User: Which surface of the Nocardia cyriacigeorgica WYL domain-containing protein does this nanobody cover?

Target: MAFAALAACGDKPGAEPTKRLAEPHRLVAAGTRWYLIAFDNDRGDWRTFRLDRITTVHRTGVRVPARELPDGMNAAAWLTRSPRRTAGVRQARVLLHEPLTHAQHRLSAHQGILEPADDNTCLLTTYPDTPEYLAAQLAVLPIPYTLLDPPELAPLLRRLAERAMAALPDDH

Starting nanobody: EVQLVESGGGLVQAGGSLRLSCAASGSISDLILMGWYRQAPGKQRVVVASITTKGTTYYSNSVKGRFTISRDNAKNTVYLQMNSLKPEDTAVYYCWLHLRGRPAYWGQGTQVTVSS

The two are predicted to dock like this:
Amino acid sequence: MAFAALAACGDKPGAEPTKRLAEPHRLVAAGTRWYLIAFDNDRGDWRTFRLDRITTVHRTGVRVPARELPDGMNAAAWLTRSPRRTAGVRQARVLLHEPLTHAQHRLSAHQGILEPADDNTCLLTTYPDTPEYLAAQLAVLPIPYTLLDPPELAPLLRRLAERAMAALPDDH
Amino acid sequence: EVQLVESGGGLVQAGGSLRLSCAASGSISDLILMGWYRQAPGKQRVVVASITTKGTTYYSNSVKGRFTISRDNAKNTVYLQMNSLKPEDTAVYYCWLHLRGRPAYWGQGTQVTVSS
Repeated sequence: MAFAALAACGDKPGAEPTKRLAEPHRLVAAGTRWYLIAFDNDRGDWRTFRLDRITTVHRTGVRVPARELPDGMNAAAWLTRSPRRTAGVRQARVLLHEPLTHAQHRLSAHQGILEPADDNTCLLTTYPDTPEYLAAQLAVLPIPYTLLDPPELAPLLRRLAERAMAALPDDH
Repeated sequence: EVQLVESGGGLVQAGGSLRLSCAASGSISDLILMGWYRQAPGKQRVVVASITTKGTTYYSNSVKGRFTISRDNAKNTVYLQMNSLKPEDTAVYYCWLHLRGRPAYWGQGTQVTVSS
């Protein structure tokens, strides 16, 4: 991983772009925006930059060992813990009724992170997105599952299922 | 073919505790998960806590640290220990379960009322 010099507009109106040395880590989408998660070497801490606020990027040519997020946290989980990124987005957790070894061949990597649970189940944690998008993503999963959280997805899933059924002829 | 019997609800003052139980019987050999939902007046049912047959637990953020779900595998019974109860915990609590690949089964519900 290489250091980058980033110039980004500040949070305050009219502020000059601020240059920072950072170690880029991940690009993550949330809602309608993209975010860069990076270690800010000037502050000695992890920062999230809005991609649309970054004005320039210069690669310094200086390489360093890759850092891990705190507590081994994945980028999506880290992003959802920031107050600036939690508006309008959620992260779903579902228990898939298949072992990890089967589920990882039936799901794409874009659907989230899989972790083992019991002998015949595994946990899917989605990347953060709007509840409406997550409900649609869950509705098309090819594996039986149990919704664990968040609670607001349950009525969205119910409405999706009801609309799908209502679109069909009555076969009584 | 699947029956769920809840018990342990009641009236309690804020800060108090209650323990709910739910026994499952019938054709449950494919049991994956049991748990609790709750429904406050005028609101939809929402998840509270879940436990797998191997004892892995999941909690909603609103109850994490205050509620504990546990399981007696020999009796196919789950328990919800509810501590530090708040008025906002007032709801009908429904036991539920999932068999592999089947729609959820629901109990009749038990009322929990927390007074200030």

Reply: It covers mainly strands, where the target's L95, T146 and L148 offer packing surface, bordered by H97, acidic D118 and helical P151. Numbering is sequential along each chain, not an antibody scheme. All structures and binding outcomes here are computed rather than measured.

User: Does the binder variant T52F+Y58V+Y59F gain or lose affinity?

Reply: It is predicted to lose affinity. In the parent, the best design so far, T52 hydrogen-bonds to target D118, Y58 rests on target L95 and L148, and Y59 grazes target R93. F52 lacks the bonding hydroxyl, but the variant has no reliable pose and no single mutation can be blamed.

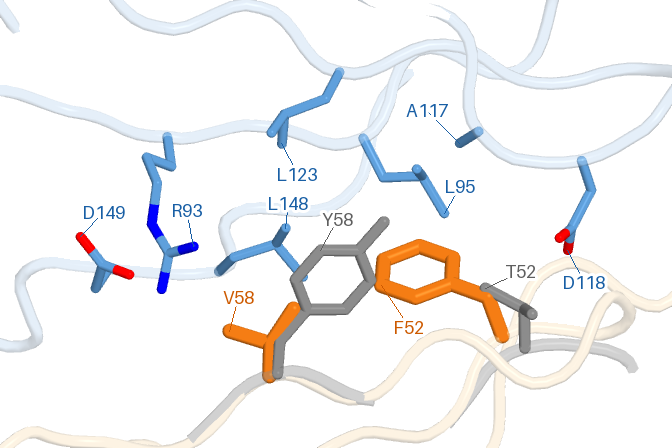
Y58V+T52F laid onto the parent's pose, with old side chains gray, new ones orange and target residues, including L95, D118 and L148, blue. These views use one predicted model apiece and draw its polar contacts as dashes; a bond that most other predictions lack is treated as absent in the text.

User: What is the expected outcome of L33I+Y58F+G101Q?

Reply: Likely comparable to the parent, which stays. I33 keeps target L95 and T146, while F58 keeps target L148 but loses L95. G101Q trades a backbone hydrogen bond to target H97 for packing against P144. Gains and losses may cancel.

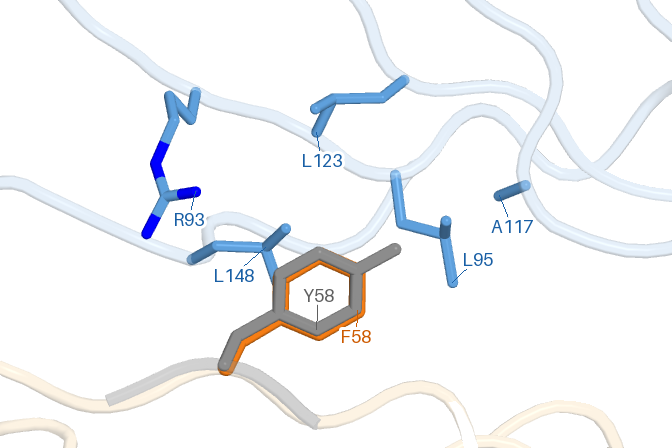
Y58F near target L95 and L148.

User: Is L33Y+R100S+G101N worth synthesizing for tighter binding?

Reply: No, it is predicted to bind worse. The parent's L33 lies against target L95 and T146, and its R100 and G101 hydrogen-bond to target H97. Tyrosine may be too bulky, though the variant's placement is uncertain.

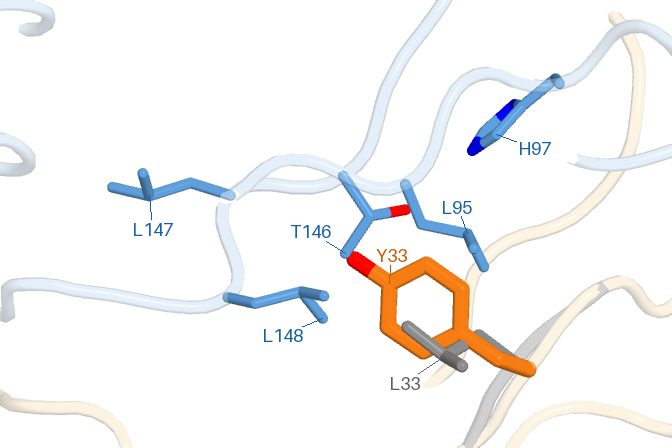
L33Y overlaid on the parent's pose, near target L95 and T146.

User: Does K54G+H98K make a better binder?

Reply: No, a worse one in the predictions, with no dependable pose. It removes K54's salt bridge to target D119 and the H98 ring, which contacts target H97 and hydrogen-bonds to T146. Flexible lysine may replace that ring poorly.

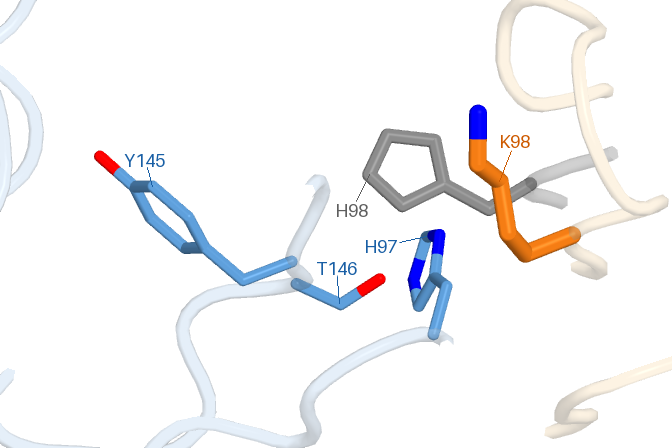
H98K near target H97 and T146.

User: L33I alone: tighter, looser or the same?

Reply: Tighter, as modelled, and it becomes the parent. Both side chains touch target L95 and T146, so the contacts don't explain the gain. Isoleucine branches closer to the backbone and may fit more snugly.

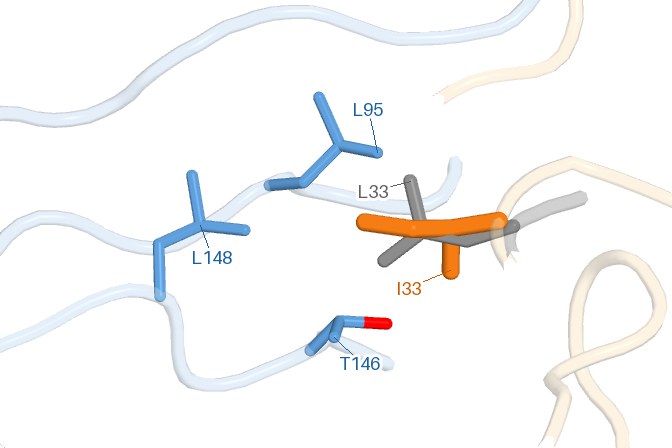
L33I near target L95, T146 and L148.

User: Does adding S50T+T53R gain or lose affinity?

Reply: It loses predicted affinity and is dropped. Before and after, these positions only graze target L148 and D118. Elsewhere, binder Y37 and T56 gain hydrogen bonds to the target backbone, but binder Q44 loses its bond to target R158, and binder V47 and S60 leave target P151. That shift may be the cost.

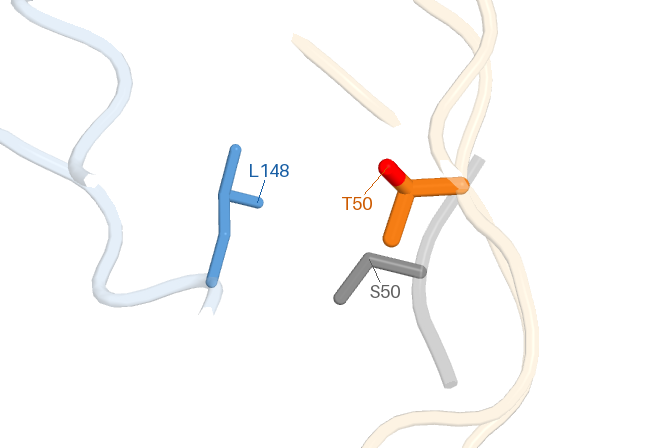
S50T near target L148.

User: What should I expect from K54G+Y58I+R100K?

Reply: Improved predicted binding, so all three join L33I in the parent. G54 replaces packing against target D118 with a backbone hydrogen bond, perhaps helped by glycine's flexibility. I58 keeps target L148 but releases R93, and K100 gives up target H97 and N120.

Elsewhere, binder Y37 bonds to the target's L147 backbone and binder T52 reaches target L95. Binder Q44 moves from target P155 and R158 to P151, which binder V47 leaves. No one mutation can take the credit.

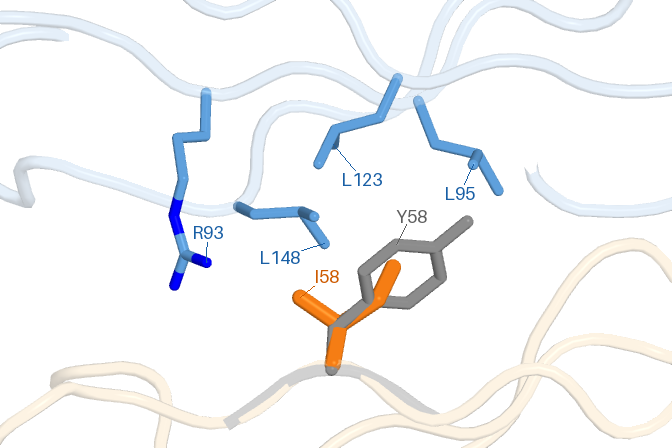
Y58I near target R93 and L148, with the old binder laid onto the new pose.

User: Is T52N worth making?

Reply: No, it is expected to bind far worse, and no convincing pose emerges. T52 both touches target L95 and hydrogen-bonds to D118. Threonine's methyl and hydroxyl seem suited to that double job, whereas asparagine offers a longer, polar amide.

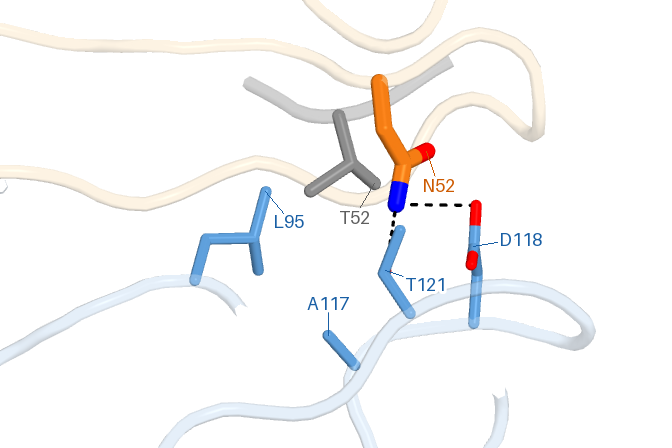
T52N near target L95 and D118.

User: Does T52H+G54S+Y59S improve the binder?

Reply: No, it is predicted to be much worse and cannot be placed reliably. The parent's T52 and G54 bond to target D118, and its Y59 backbone bonds to target R93. Larger residues may crowd the approach to target D118.

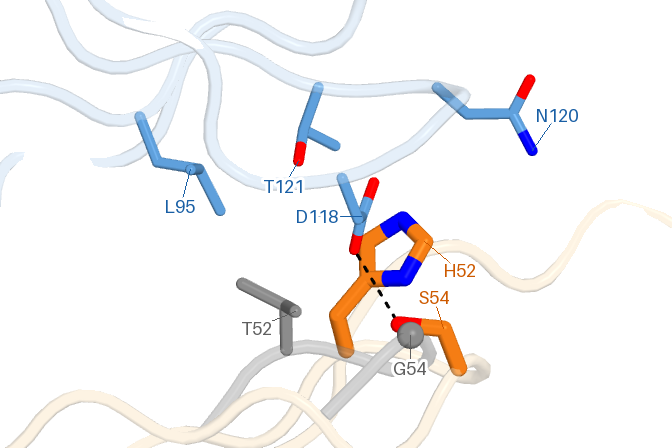
T52H+G54S near target L95, D118 and T121.

User: What is the verdict on I32F?

Reply: Much looser, by prediction. I32 rests against target H97, and F32 touches both that residue and target T121. The contacts don't explain the loss, though a rigid ring may fit awkwardly here.

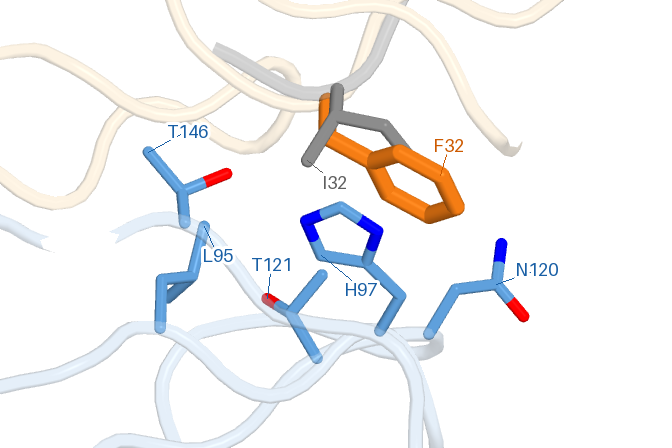
I32F near target H97 and T121.

User: Does affinity rise or fall with I33F+T52I+Y59N?

Reply: Computed affinity falls sharply, leaving no trustworthy pose. The parent's I33 and T52 meet target L95, and its Y59 backbone holds target R93. I52 keeps threonine's branching but has no hydroxyl for target D118, and F33 may add crowding.

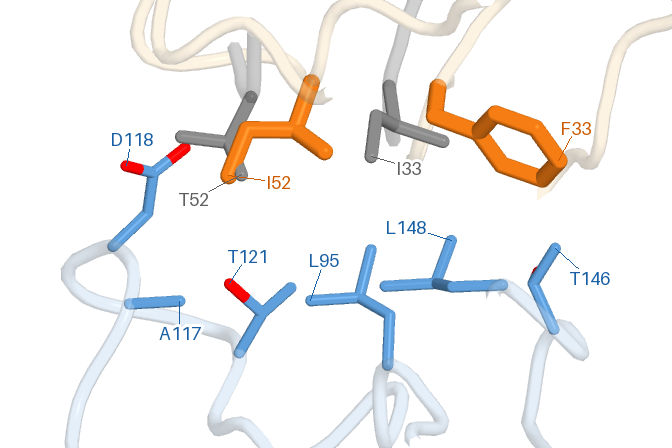
T52I+I33F near target L95, D118 and T146.

User: How is I32D+T52H expected to fare?

Reply: Likely severely impaired, with its placement unresolved. D32 puts a charge where isoleucine lies against target H97, and H52 puts a ring where threonine fits beside target L95 and D118. Either could contribute.

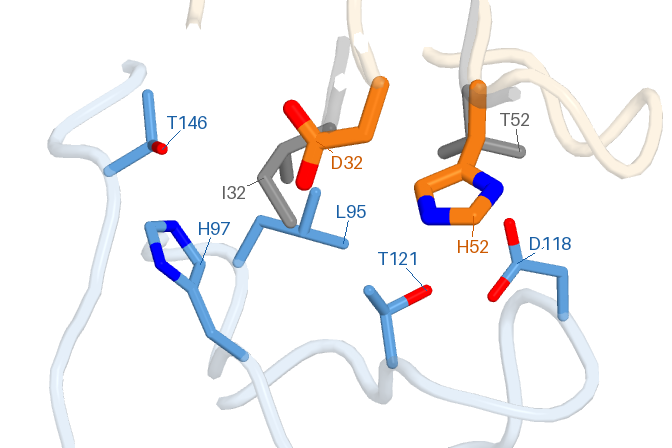
I32D+T52H overlaid on the parent's pose, near target H97 and D118.

User: Would T52N+H98I be worth synthesizing?

Reply: No, predicted binding is far weaker, with no clear pose. I98 cannot reproduce histidine's side-chain hydrogen bond to target T146, but T52N is very damaging alone, so the cost of H98I is unknown.

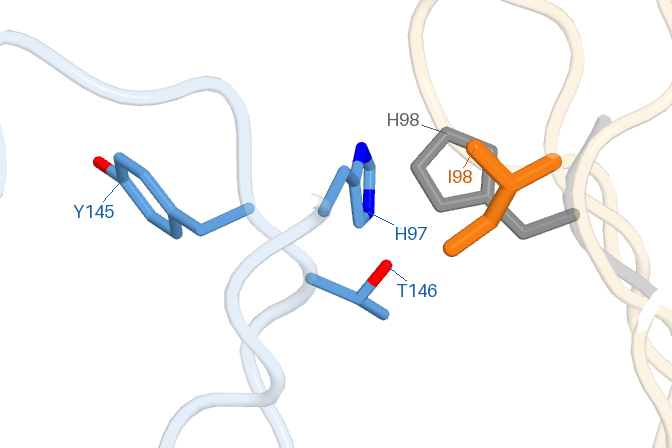
H98I near target H97 and T146.

User: Is G54P+T56Q+W96Y a better binder?

Reply: No, a far worse one as modelled. In the parent, G54 bonds to target D118, T56 bonds to the target's A117 backbone, and W96 covers target T146. Proline has no backbone NH to donate, a plausible problem, though the new contacts are uncertain.

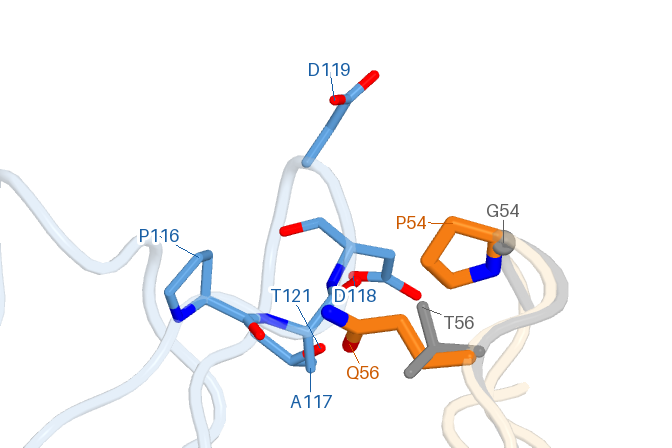
T56Q+G54P overlaid on the parent's pose, near target A117 and D118.

User: And S50T+T53R on the current parent: tighter, looser or the same?

Reply: Tighter in the predictions, and both are carried forward. T50 still only brushes target L148, and R53 target D118, so the contacts offer no explanation. The same pair hurts before K54G+Y58I+R100K is present, so context appears to matter. Perhaps a positive charge near the acidic patch helps only once binder K54 is gone.

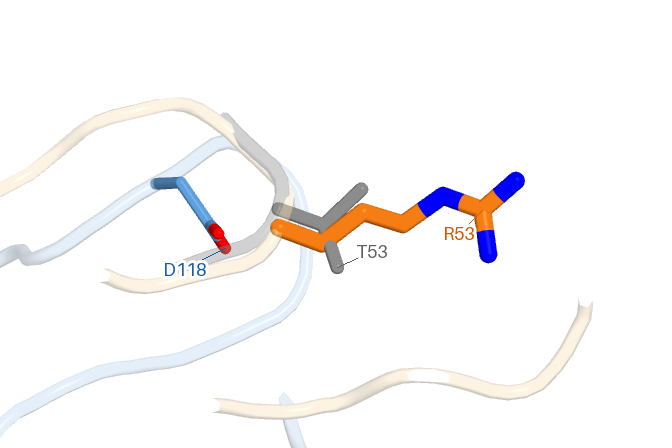
T53R near target D118.

User: Does T50Y+T52K+I58D gain or lose affinity?

Reply: It loses a great deal of predicted affinity and has no settled pose. K52 discards threonine's fit with target L95 and D118. Beside hydrophobic target L148, D58 introduces charge and Y50 adds bulk. Any of these could hurt.

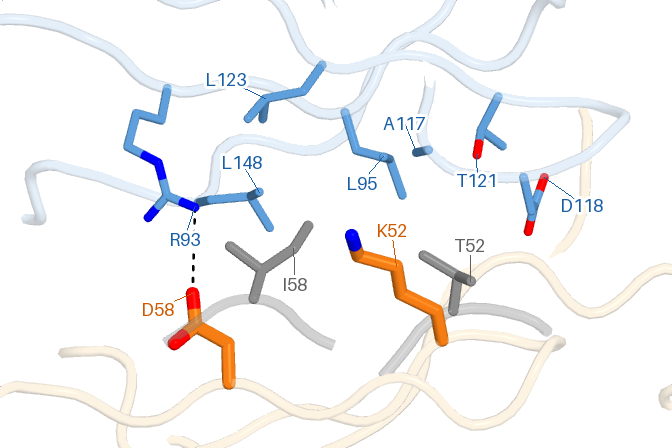
T52K+I58D near target L95, D118 and L148.

User: What is the expected result of Y59D?

Reply: Likely comparable, so the parent stays. D59 keeps the hydrogen bond to target R93, presumably because it uses the binder's backbone. Binder I58 also reaches target L123, without evident benefit.

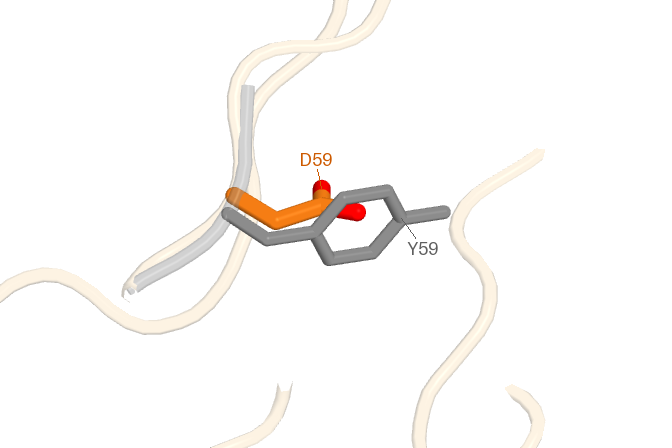
Y59D, with no target residue close enough to draw.

User: Is Y59R worth making for tighter binding?

Reply: Probably not, as predicted binding looks unchanged, and it is not kept. The backbone bond to target R93 fades to a slight touch, suggesting that this bond contributes little.

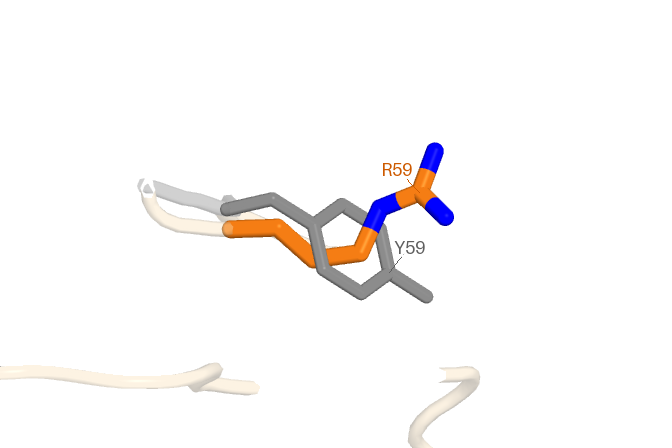
Y59R, with no target residue within drawing range.

User: Which design is best overall?

Reply: The one carrying L33I+S50T+T53R+K54G+Y58I+R100K. It is predicted to bind far better than the start, with a confidently modelled interface.

Final nanobody: EVQLVESGGGLVQAGGSLRLSCAASGSISDLIIMGWYRQAPGKQRVVVATITRGGTTIYSNSVKGRFTISRDNAKNTVYLQMNSLKPEDTAVYYCWLHLKGRPAYWGQGTQVTVSS

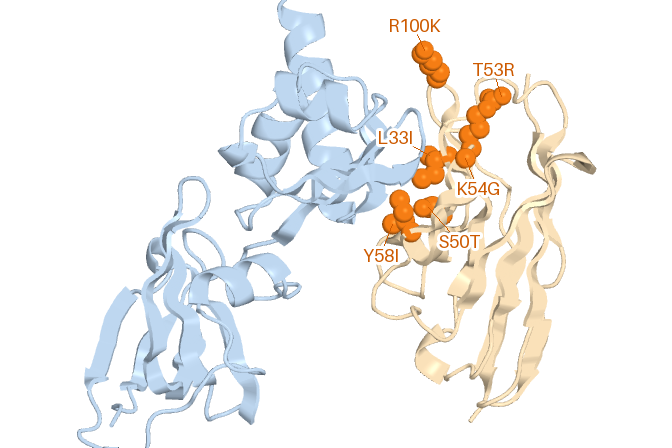
The final complex, with the target pale blue, the binder pale orange and mutated side chains as orange spheres.

User: What does this target want from a binder?

Reply: The predictions favor branched aliphatic side chains on the binder: I32 against target H97, I33 against target L95 and T146, and I58 against target L148. They also favor a compact hydrogen-bonding CDR2, with T52 bridging target L95 and D118, the G54 backbone bonding to target D118, and T56 to target A117.

Binder W96 and H98 set their rings against target T146. Framework residues Y37, Q44, V46 and V47 cover the target from L147 to P151, though alternatives there are untested. Binder position 59 tolerates either charge, while S50T+T53R helps only in the later background.

Above all, the predictions argue against replacing binder T52, since every variant doing so fares worse, though only T52N is isolated. They also disfavor phenylalanine at binder position 32 and, less certainly, aromatics at 33, proline at 54, aspartate at 58 and losing histidine at 98.